A proline juts from a helix at the centre of this binding site, with small polar residues beside it and several arginines beyond. The target is a helix-turn-helix transcriptional regulator from Actinomycetota, and its partner is an 80-residue minibinder.

Target sequence: MGKTVGDLGGYLRDQRRQAELSLRQLADLTGVSNPYLSQIERGLRRPSAEVLQQIAKALRISAESVYVQAGLLDPDDSLGGGGVEAAIAADPRLDEGQRRALLEIYRSFVGATAHAADTTDATDPTDIPGQDTHA

Starting binder: PRRRRYSREERRRMGLEVTIEAARFFRNGGEGGVAEAERIFDRMNEYDDQVDEDEYRNDPIVRLFRREYDRMVEYLLARQ

Computed backbone of the complex, before any changes:
């Protein structure tokens, strides 16, 4: 698939098929309904940044690659202020205190120009990649 | 479901079978509800993943399949 540049839905479908996941398996891993994912893959629905992060996690690809393909980030701006921080904020294995600590450490190392979000998000749609049930 | 790819003839048979199954579901007023629709939808997606680009654009069986597929998506979204 992947017939056009910037076709996010086609890109995501190709990545899902390469990962050998059924649409149902991806739906279970992301917590997004089966028909909604179908529409995303067909280009009929634009997924939110949160949904894109859940999909990227389930497919074991970088959220940055997905955001670039979706046109949310400039390809030359590898961390457009949200790549690593968004991943930390969305990781279901972290509690709020752990997220805050990781964000502070990361900002310390990279100069802290990115503004840390003060939100908790992302329940645990997956704990282990590739499984839709408890590991 | 399997590791192997299906032949063109096998895919045409799959496409017809799953399309008829979906059409029957709607003709019967959705008997079995969301659970039955989800089961059929999983089979539809298995077929859809096998269809190549040429078939997608040009095969009349795929066109019939897509009509039922869109109906199934609408049915399931309405019951989210």
């Amino acid at each position: 698939m992947g017939k056009t540049v910037g076709d996010l839905g086609g890109y995501l479908r190709d990545q899902r098929r390469q990962a050998e996941l059924s649409l149902r398996q991806l739906a279970d891993l992301t917590g997004v309904s089966n028909p909604y994912l179908s529409q995303i893959e067909r280009g009929l629905r634009r997924p939110s940044a949160e949904v894109l992060q859940q999909i990227a996690k389930a497919l074991r690809i970088s959220a940055e690659s997905v955001y670039v393909q979706a046109g949310l980030l400039d390809p030359d701006d590898s961390l457009g202020g949200g790549g690593v921080e968004a991943a930390i904020a969305a990781d279901p294995r972290l509690d709020e205190g752990q997220r805050r600590a990781l964000l502070e450490i990361y900002r310390s190392f990279v100069g802290a120009t990115a503004h840390a979000a003060d939100t908790t998000d992302a329940t645990d749609p997956t704990d282990i990649p590739g499984q839709d049930t408890h590991a | 479901p399997r590791r192997r790819r299906y032949s063109r003839e096998e895919r045409r048979r799959m496409g017809l079978e799953v399309t008829i199954e979906a059409a029957r579901f709607f003709r019967n007023g959705g008997e079995g509800g969301v659970a039955e629709a989800e089961r059929i939808f999983d089979r539809m997606n298995e077929y859809d993943d096998q269809v190549d680009e040429d078939e997608y654009r040009n095969d009349p069986i795929v066109r019939l399949f897509r009509r039922e597929y869109d109906r199934m998506v609408e049915y399931l979204l309405a019951r989210q």

Every structure and outcome here comes from comparing computed predictions, not from measurement.

At the start, the binder's Phe41, Leu76 and Leu77 surround that proline, target Pro35, while its Glu38, Asp42, Asp48, Asp49 and Asp70 pair with target arginines. Each round mutates the parent, the best binder so far. Residues belong to the binder unless marked as the target's.

## Round 1

Problem: Sort tryptophan in place of Asn45, with threonine in place of Val73, by predicted binding: stronger, weaker or unchanged.

Solution: Much weaker, as modelled. In the parent, Asn45 on helix 2 rests against target Leu23, and Val73 on helix 3 against target Gln39. The variant has no reliable placement, so crowding by the large indole is only a guess.

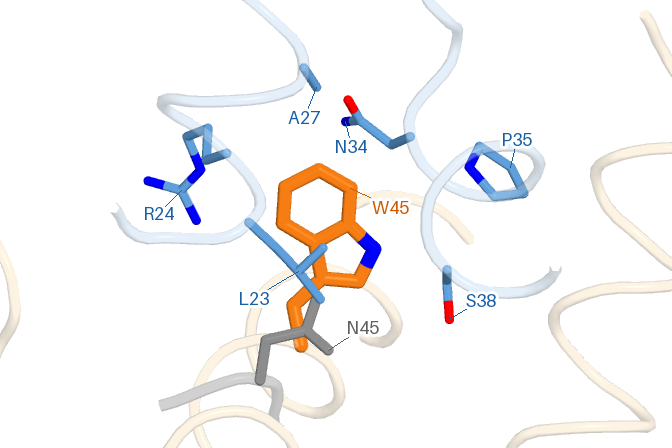
Tryptophan (new, orange) in place of Asn45 (old, gray), with target residues including Leu23, Asn34 and Ser38 in blue. These views use one predicted model apiece and draw its polar contacts as dashes; some don't hold up in repeat predictions, and the text doesn't count them.

## Round 2

Problem: You might order glutamine in place of Asp42, with tryptophan in place of Tyr69. Is predicted binding better or worse than the parent's?

Solution: Worse; predicted binding drops sharply, and no dependable complex emerges. Asp42 forms a salt bridge with target Arg24 and a hydrogen bond with target Asn34, while Tyr69 hydrogen-bonds to target Ser38. Losing either the charge or the hydroxyl could be responsible.

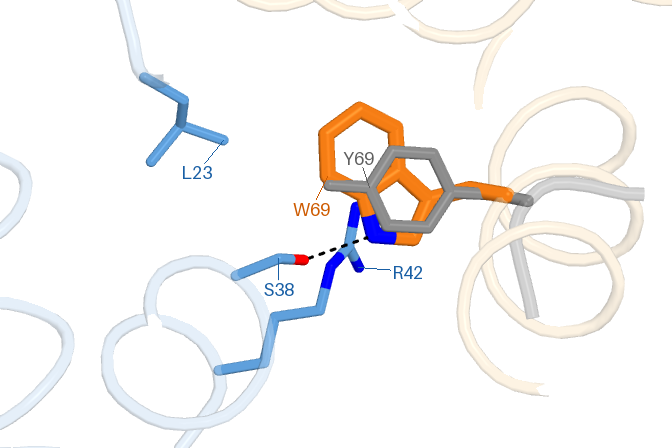
Tryptophan in place of Tyr69, with target Leu23, Ser38 and Arg42.

## Round 3

Problem: Is alanine in place of Val18, with tyrosine in place of Phe41, a predicted improvement or regression?

Solution: A large predicted regression, with the binder's position left uncertain. Val18, on helix 1, has no steady target contact, whereas Phe41 lies against target Asn34 and Pro35. An added hydroxyl may fit poorly there, though alanine could also loosen the binder's fold.

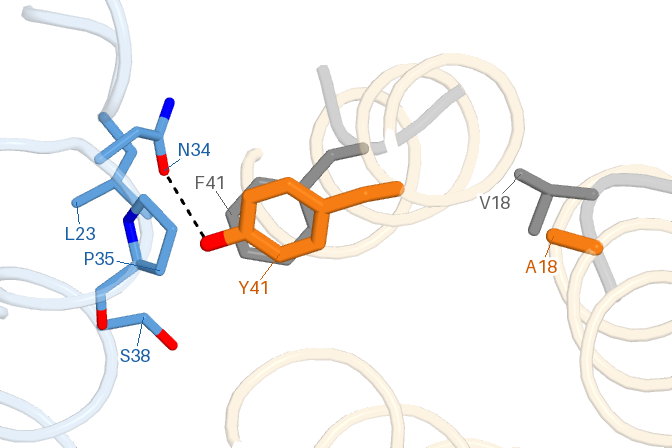
Tyrosine in place of Phe41 and alanine in place of Val18, with target Asn34 and Pro35.

## Round 4

Problem: Does tyrosine in place of Arg2, with glutamate in place of Tyr56, belong under stronger, weaker or unchanged predicted binding?

Solution: Stronger in the prediction, and this becomes the parent. Neither original loop residue holds the target steadily. Tyr2 now lies against target Glu20 and Ser22, Glu56 stays free, and Tyr69 slips off target Arg42. The new packing may help, as may a more negative binder facing an arginine-rich site.

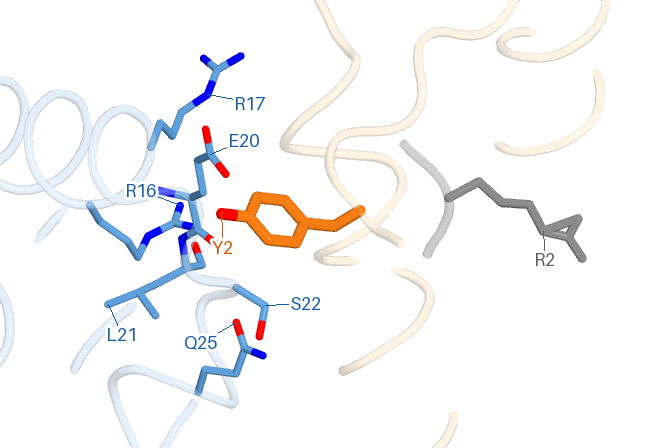
Tyrosine in place of Arg2, with target Glu20 and Ser22 and the old binder overlaid on the new pose.

## Round 5

Problem: Before ordering tyrosine in place of Phe41, with alanine in place of Asp70, should you expect better or worse binding?

Solution: Expect far worse; the variant finds no convincing pose. Alanine cannot keep Asp70's salt bridge to target Arg42. Tyr41 also recurs, which raises suspicion of it without isolating its effect.

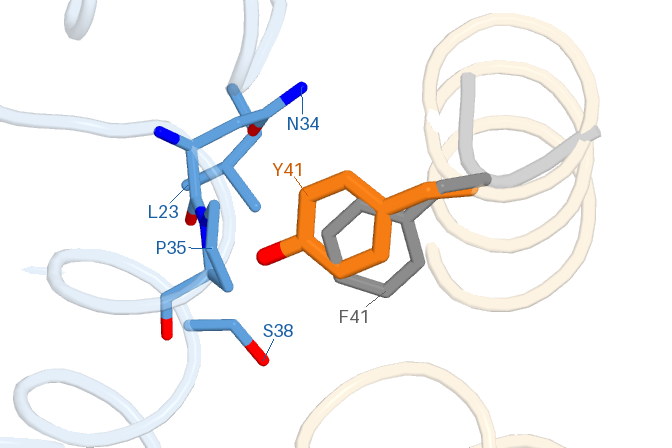
Tyrosine in place of Phe41, overlaid on the earlier pose, with target Asn34 and Pro35.

## Round 6

Problem: Take leucine in place of Val51, methionine in place of Val73 and glutamate in place of Gln80. Improvement or regression?

Solution: Neither; predicted binding is on par, and the parent stays. Leu51, in a loop, only grazes target Arg17. Met73 extends valine's contact with target Gln39 to target Pro35 and Ser38, and Glu80 keeps the hydrogen bond to target Ser33. Broader contact brings no net gain in this combination.

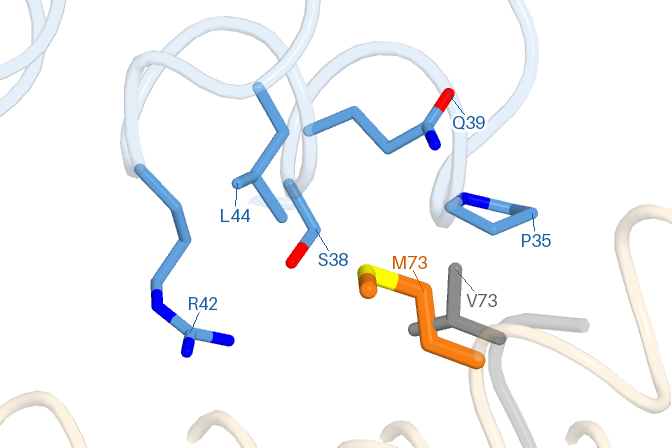
Methionine in place of Val73, with target Pro35, Ser38 and Gln39.

## Round 7

Problem: Classify methionine in place of Asn45, with threonine in place of Leu77: stronger, weaker or no change?

Solution: A much weaker predicted binder, with no trustworthy pose. Leu77, on helix 3, covers target Pro35 and Gln39, probably a poor job for short, polar threonine. Methionine also removes the amide beside target Leu23, so the blame cannot be divided.

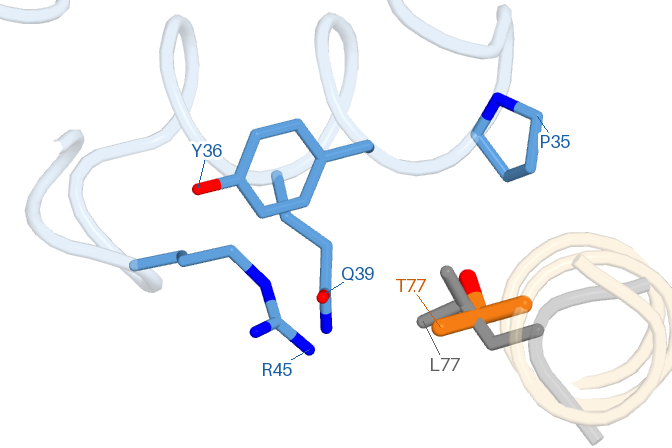
Threonine in place of Leu77, overlaid on the earlier pose, with target Pro35 and Gln39.

## Round 8

Problem: You are considering arginine in place of Tyr2, with glycine in place of Glu31. Is predicted binding better or worse?

Solution: Neither; it is predicted to be about the same, and the parent stays. The restored Arg2 merely brushes target Glu20, and loop position 31 makes no lasting contact either way. Tyrosine's packing therefore seems dispensable, casting doubt on it as the source of round 4's gain.

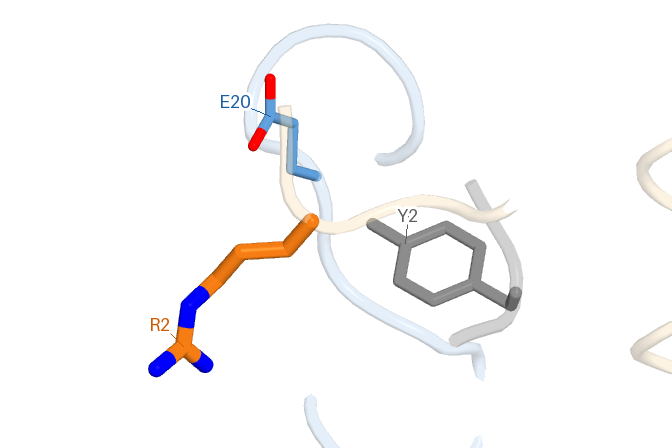
Arginine in place of Tyr2, with target Glu20 and the old binder overlaid on the new pose.

## Round 9

Problem: Is leucine in place of Tyr69, with proline in place of Gln80, an improvement or a regression?

Solution: A predicted regression. Leu69 touches target Arg42 but gives up tyrosine's hydrogen bond to target Ser38, and Pro80, at the chain's end, loses the one to target Ser33. Phe41 gains contact with target Ser38, apparently too little compensation.

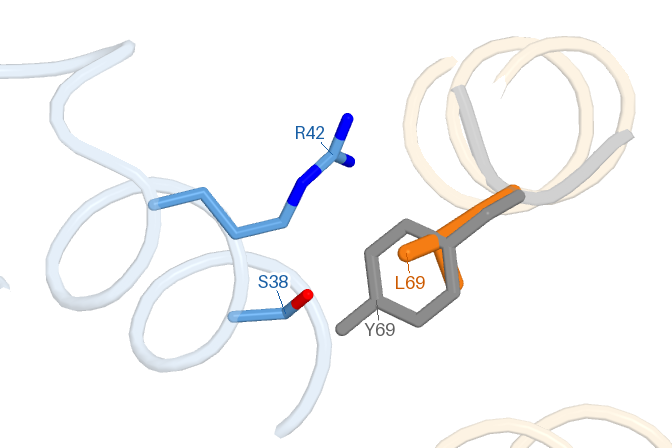
Leucine in place of Tyr69, with target Ser38 and Arg42 and the old binder overlaid on the new pose.

## Round 10

Problem: Which bin fits tyrosine in place of Phe41, with lysine in place of Arg57: stronger, weaker or unchanged?

Solution: Far weaker by prediction, with no settled placement. The mutation at loop position 57 is conservative, and Arg57 has no steady target contact. All three Tyr41 variants fare alike, suggesting that the surface at target Asn34 and Pro35 cannot accommodate the hydroxyl.

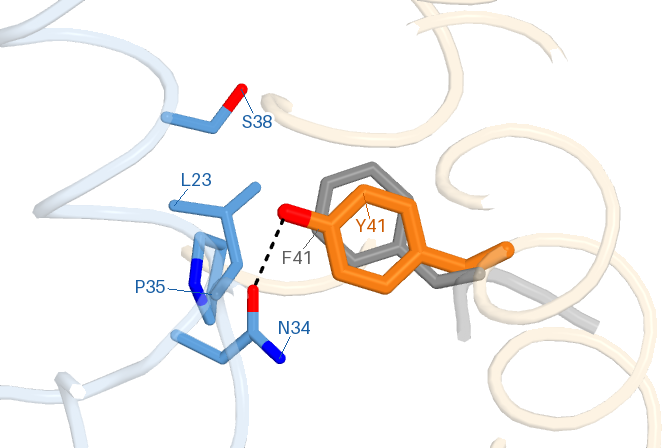
Tyrosine in place of Phe41, with target Leu23, Asn34, Pro35 and Ser38.

## Round 11

Problem: A variant you could order has glutamine in place of Asn45, tryptophan in place of Phe65 and methionine in place of Val73. Better or worse?

Solution: Better; predicted binding improves, and all three carry forward. Gln45, one carbon longer, stays against target Leu23 and adds a hydrogen bond to target Asn34. Trp65, on helix 3, reaches target Arg42 as Phe65 does not, and Met73 spreads across target Pro35, Ser38 and Gln39. Target Arg42 trades its salt bridge with Asp70 for one with Asp48. Round 6 hints that Met73 is insufficient by itself, but no mutation is isolated.

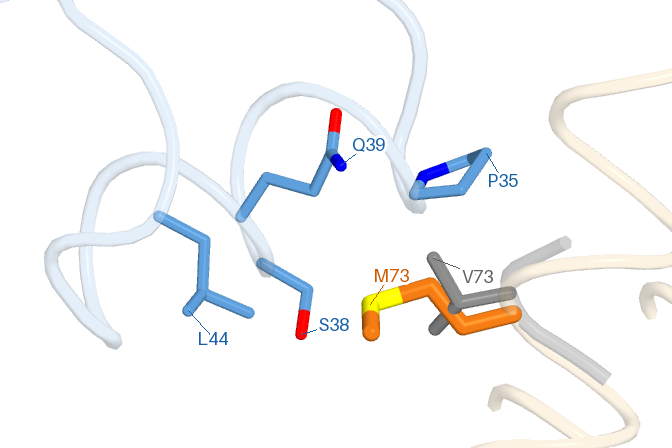
Methionine in place of Val73, with target Pro35, Ser38, Gln39 and Leu44.

## Round 12

Problem: Consider alanine in place of Val18, glutamate in place of Ala35 and aspartate in place of Met73. Improvement or regression?

Solution: A large computed regression. Positions 18 and 35 have no steady target contact before or after. Asp73 keeps only target Gln39, while Asp42 stops packing against target Arg24 and Asp48 loses its bridge to target Arg42. A short, charged group probably covers the proline poorly, though the other mutations may disturb the fold.

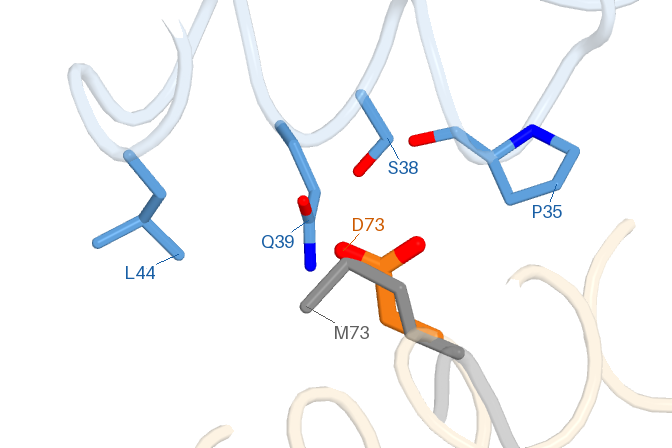
Aspartate in place of Met73, with target Pro35, Ser38 and Gln39.

## Round 13

Problem: Sort tyrosine in place of Gln45, with phenylalanine in place of Leu77: stronger, weaker or no change?

Solution: Weaker, as modelled. Tyr45 touches target Arg13, Leu23, Ser38 and Arg42, exchanging the hydrogen bond to target Asn34 for one to target Glu41. Phe77 adds target Tyr36 and Arg45 to leucine's contacts, and Tyr69 gains a hydrogen bond to target Gln39. These richer contacts do not explain the decline, although the lost bond may matter.

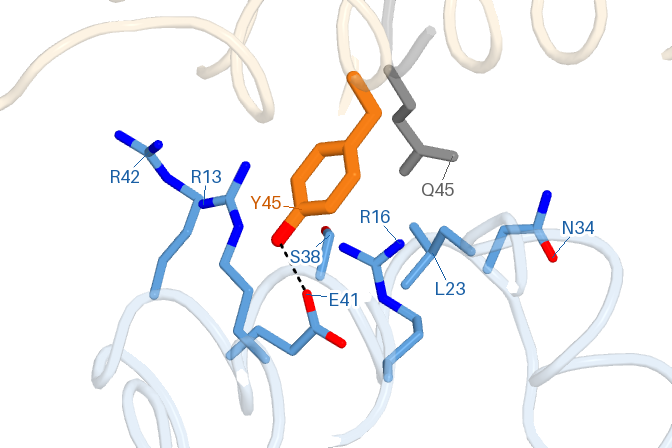
Tyrosine in place of Gln45, with target Arg13, Leu23, Asn34, Ser38, Glu41 and Arg42.

## Round 14

Problem: If you order asparagine in place of Gln45, with arginine in place of Leu77, is expected binding better or worse?

Solution: Worse; expected binding falls steeply. Asn45 still meets target Leu23 but no longer bonds to target Asn34. Arg77 hydrogen-bonds to target Gln39, yet leaves target Pro35 and brings positive charge near target Arg45. Both the lost contacts and the repulsion plausibly contribute.

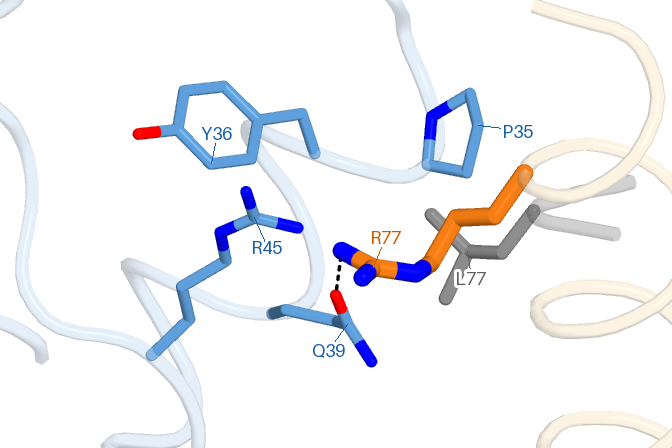
Arginine in place of Leu77, with target Pro35, Gln39 and Arg45.

## Round 15

Problem: Is leucine in place of both Phe41 and Asp48 an improvement or a regression?

Solution: A large predicted regression, leaving no credible complex. In the parent, Phe41 spans target Asn34, Pro35 and Ser38, and Asp48 pairs with target Arg13 and Arg42. Leucine offers neither the broad ring nor the charge, and either loss might unseat helix 2.

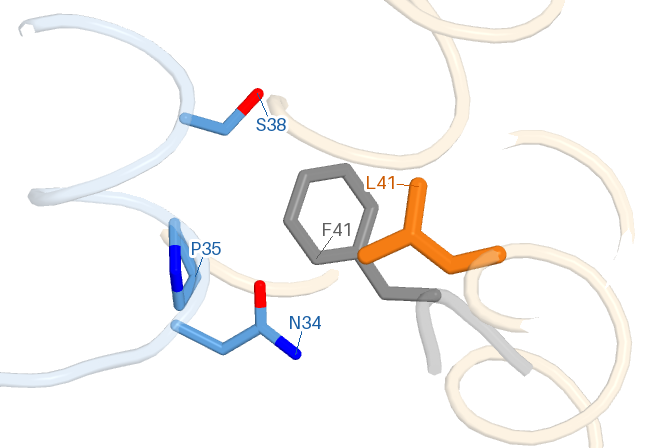
Leucine in place of Phe41, with target Asn34, Pro35 and Ser38.

## Round 16

Problem: Where does glutamate in place of both Arg67 and Gln80 fall: stronger, weaker or unchanged?

Solution: Stronger by prediction, and both are kept. Position 67, on helix 3, has no steady target contact either way, and Glu80 preserves the hydrogen bond to target Ser33. Asp70 regains its salt bridge to target Arg42. Added negative charge may suit this site; since the Glu80 variant of round 6 only breaks even, Glu67 or the combination may be what matters.

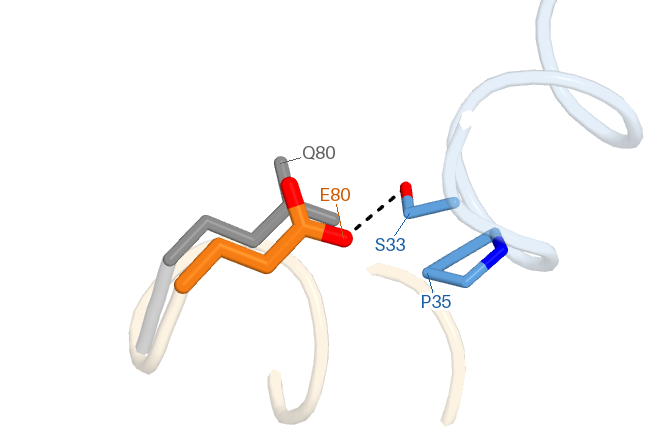
Glutamate in place of Gln80, with target Ser33 and Pro35.

## What the target wants

The round 16 design is the best overall, predicted to bind far better than the start, with a confidently modelled interface. It carries Tyr2, Gln45, Glu56, Trp65, Glu67, Met73 and Glu80.

Final binder: PYRRRYSREERRRMGLEVTIEAARFFRNGGEGGVAEAERIFDRMQEYDDQVDEDEERNDPIVRLWREEYDRMMEYLLARE

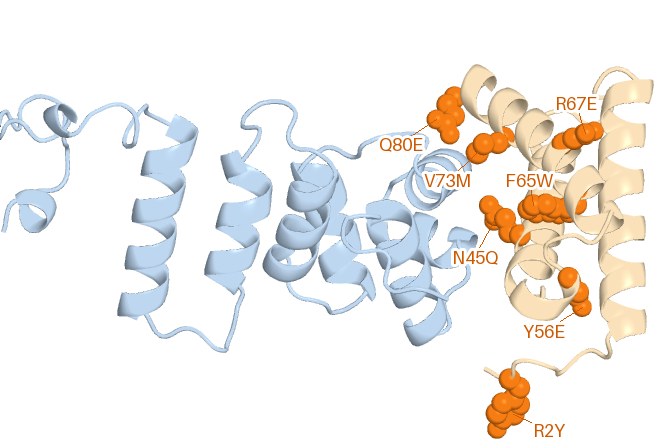
The final complex, with the target pale blue, the binder pale orange and side chains that differ from the start as orange spheres.

The predictions favor a nonpolar cover over target Pro35, made by Phe41, Met73, Leu76 and Leu77. Around it they favor hydrogen-bonding side chains of suitable reach: Asp42 and Gln45 for target Asn34, Tyr69 for target Ser38, and glutamate or glutamine at position 80 for target Ser33.

They also favor acids opposite the arginines: Asp42 with target Arg24, Asp48 with target Arg13, Asp49 with target Arg13 and Arg16, and Asp70 with target Arg42. Tyr2 and Trp65 look less essential, since neither keeps a steady contact in the final model, where Arg3 pairs with target Glu20.

Because the mutations come in groups, the warnings are inferences. The predictions argue against tyrosine at position 41, short polar or charged residues at 73 and 77, and removing the interface acids or Tyr69. Larger rings at 45 and 77 together are also disfavored, even though they touch more of the target.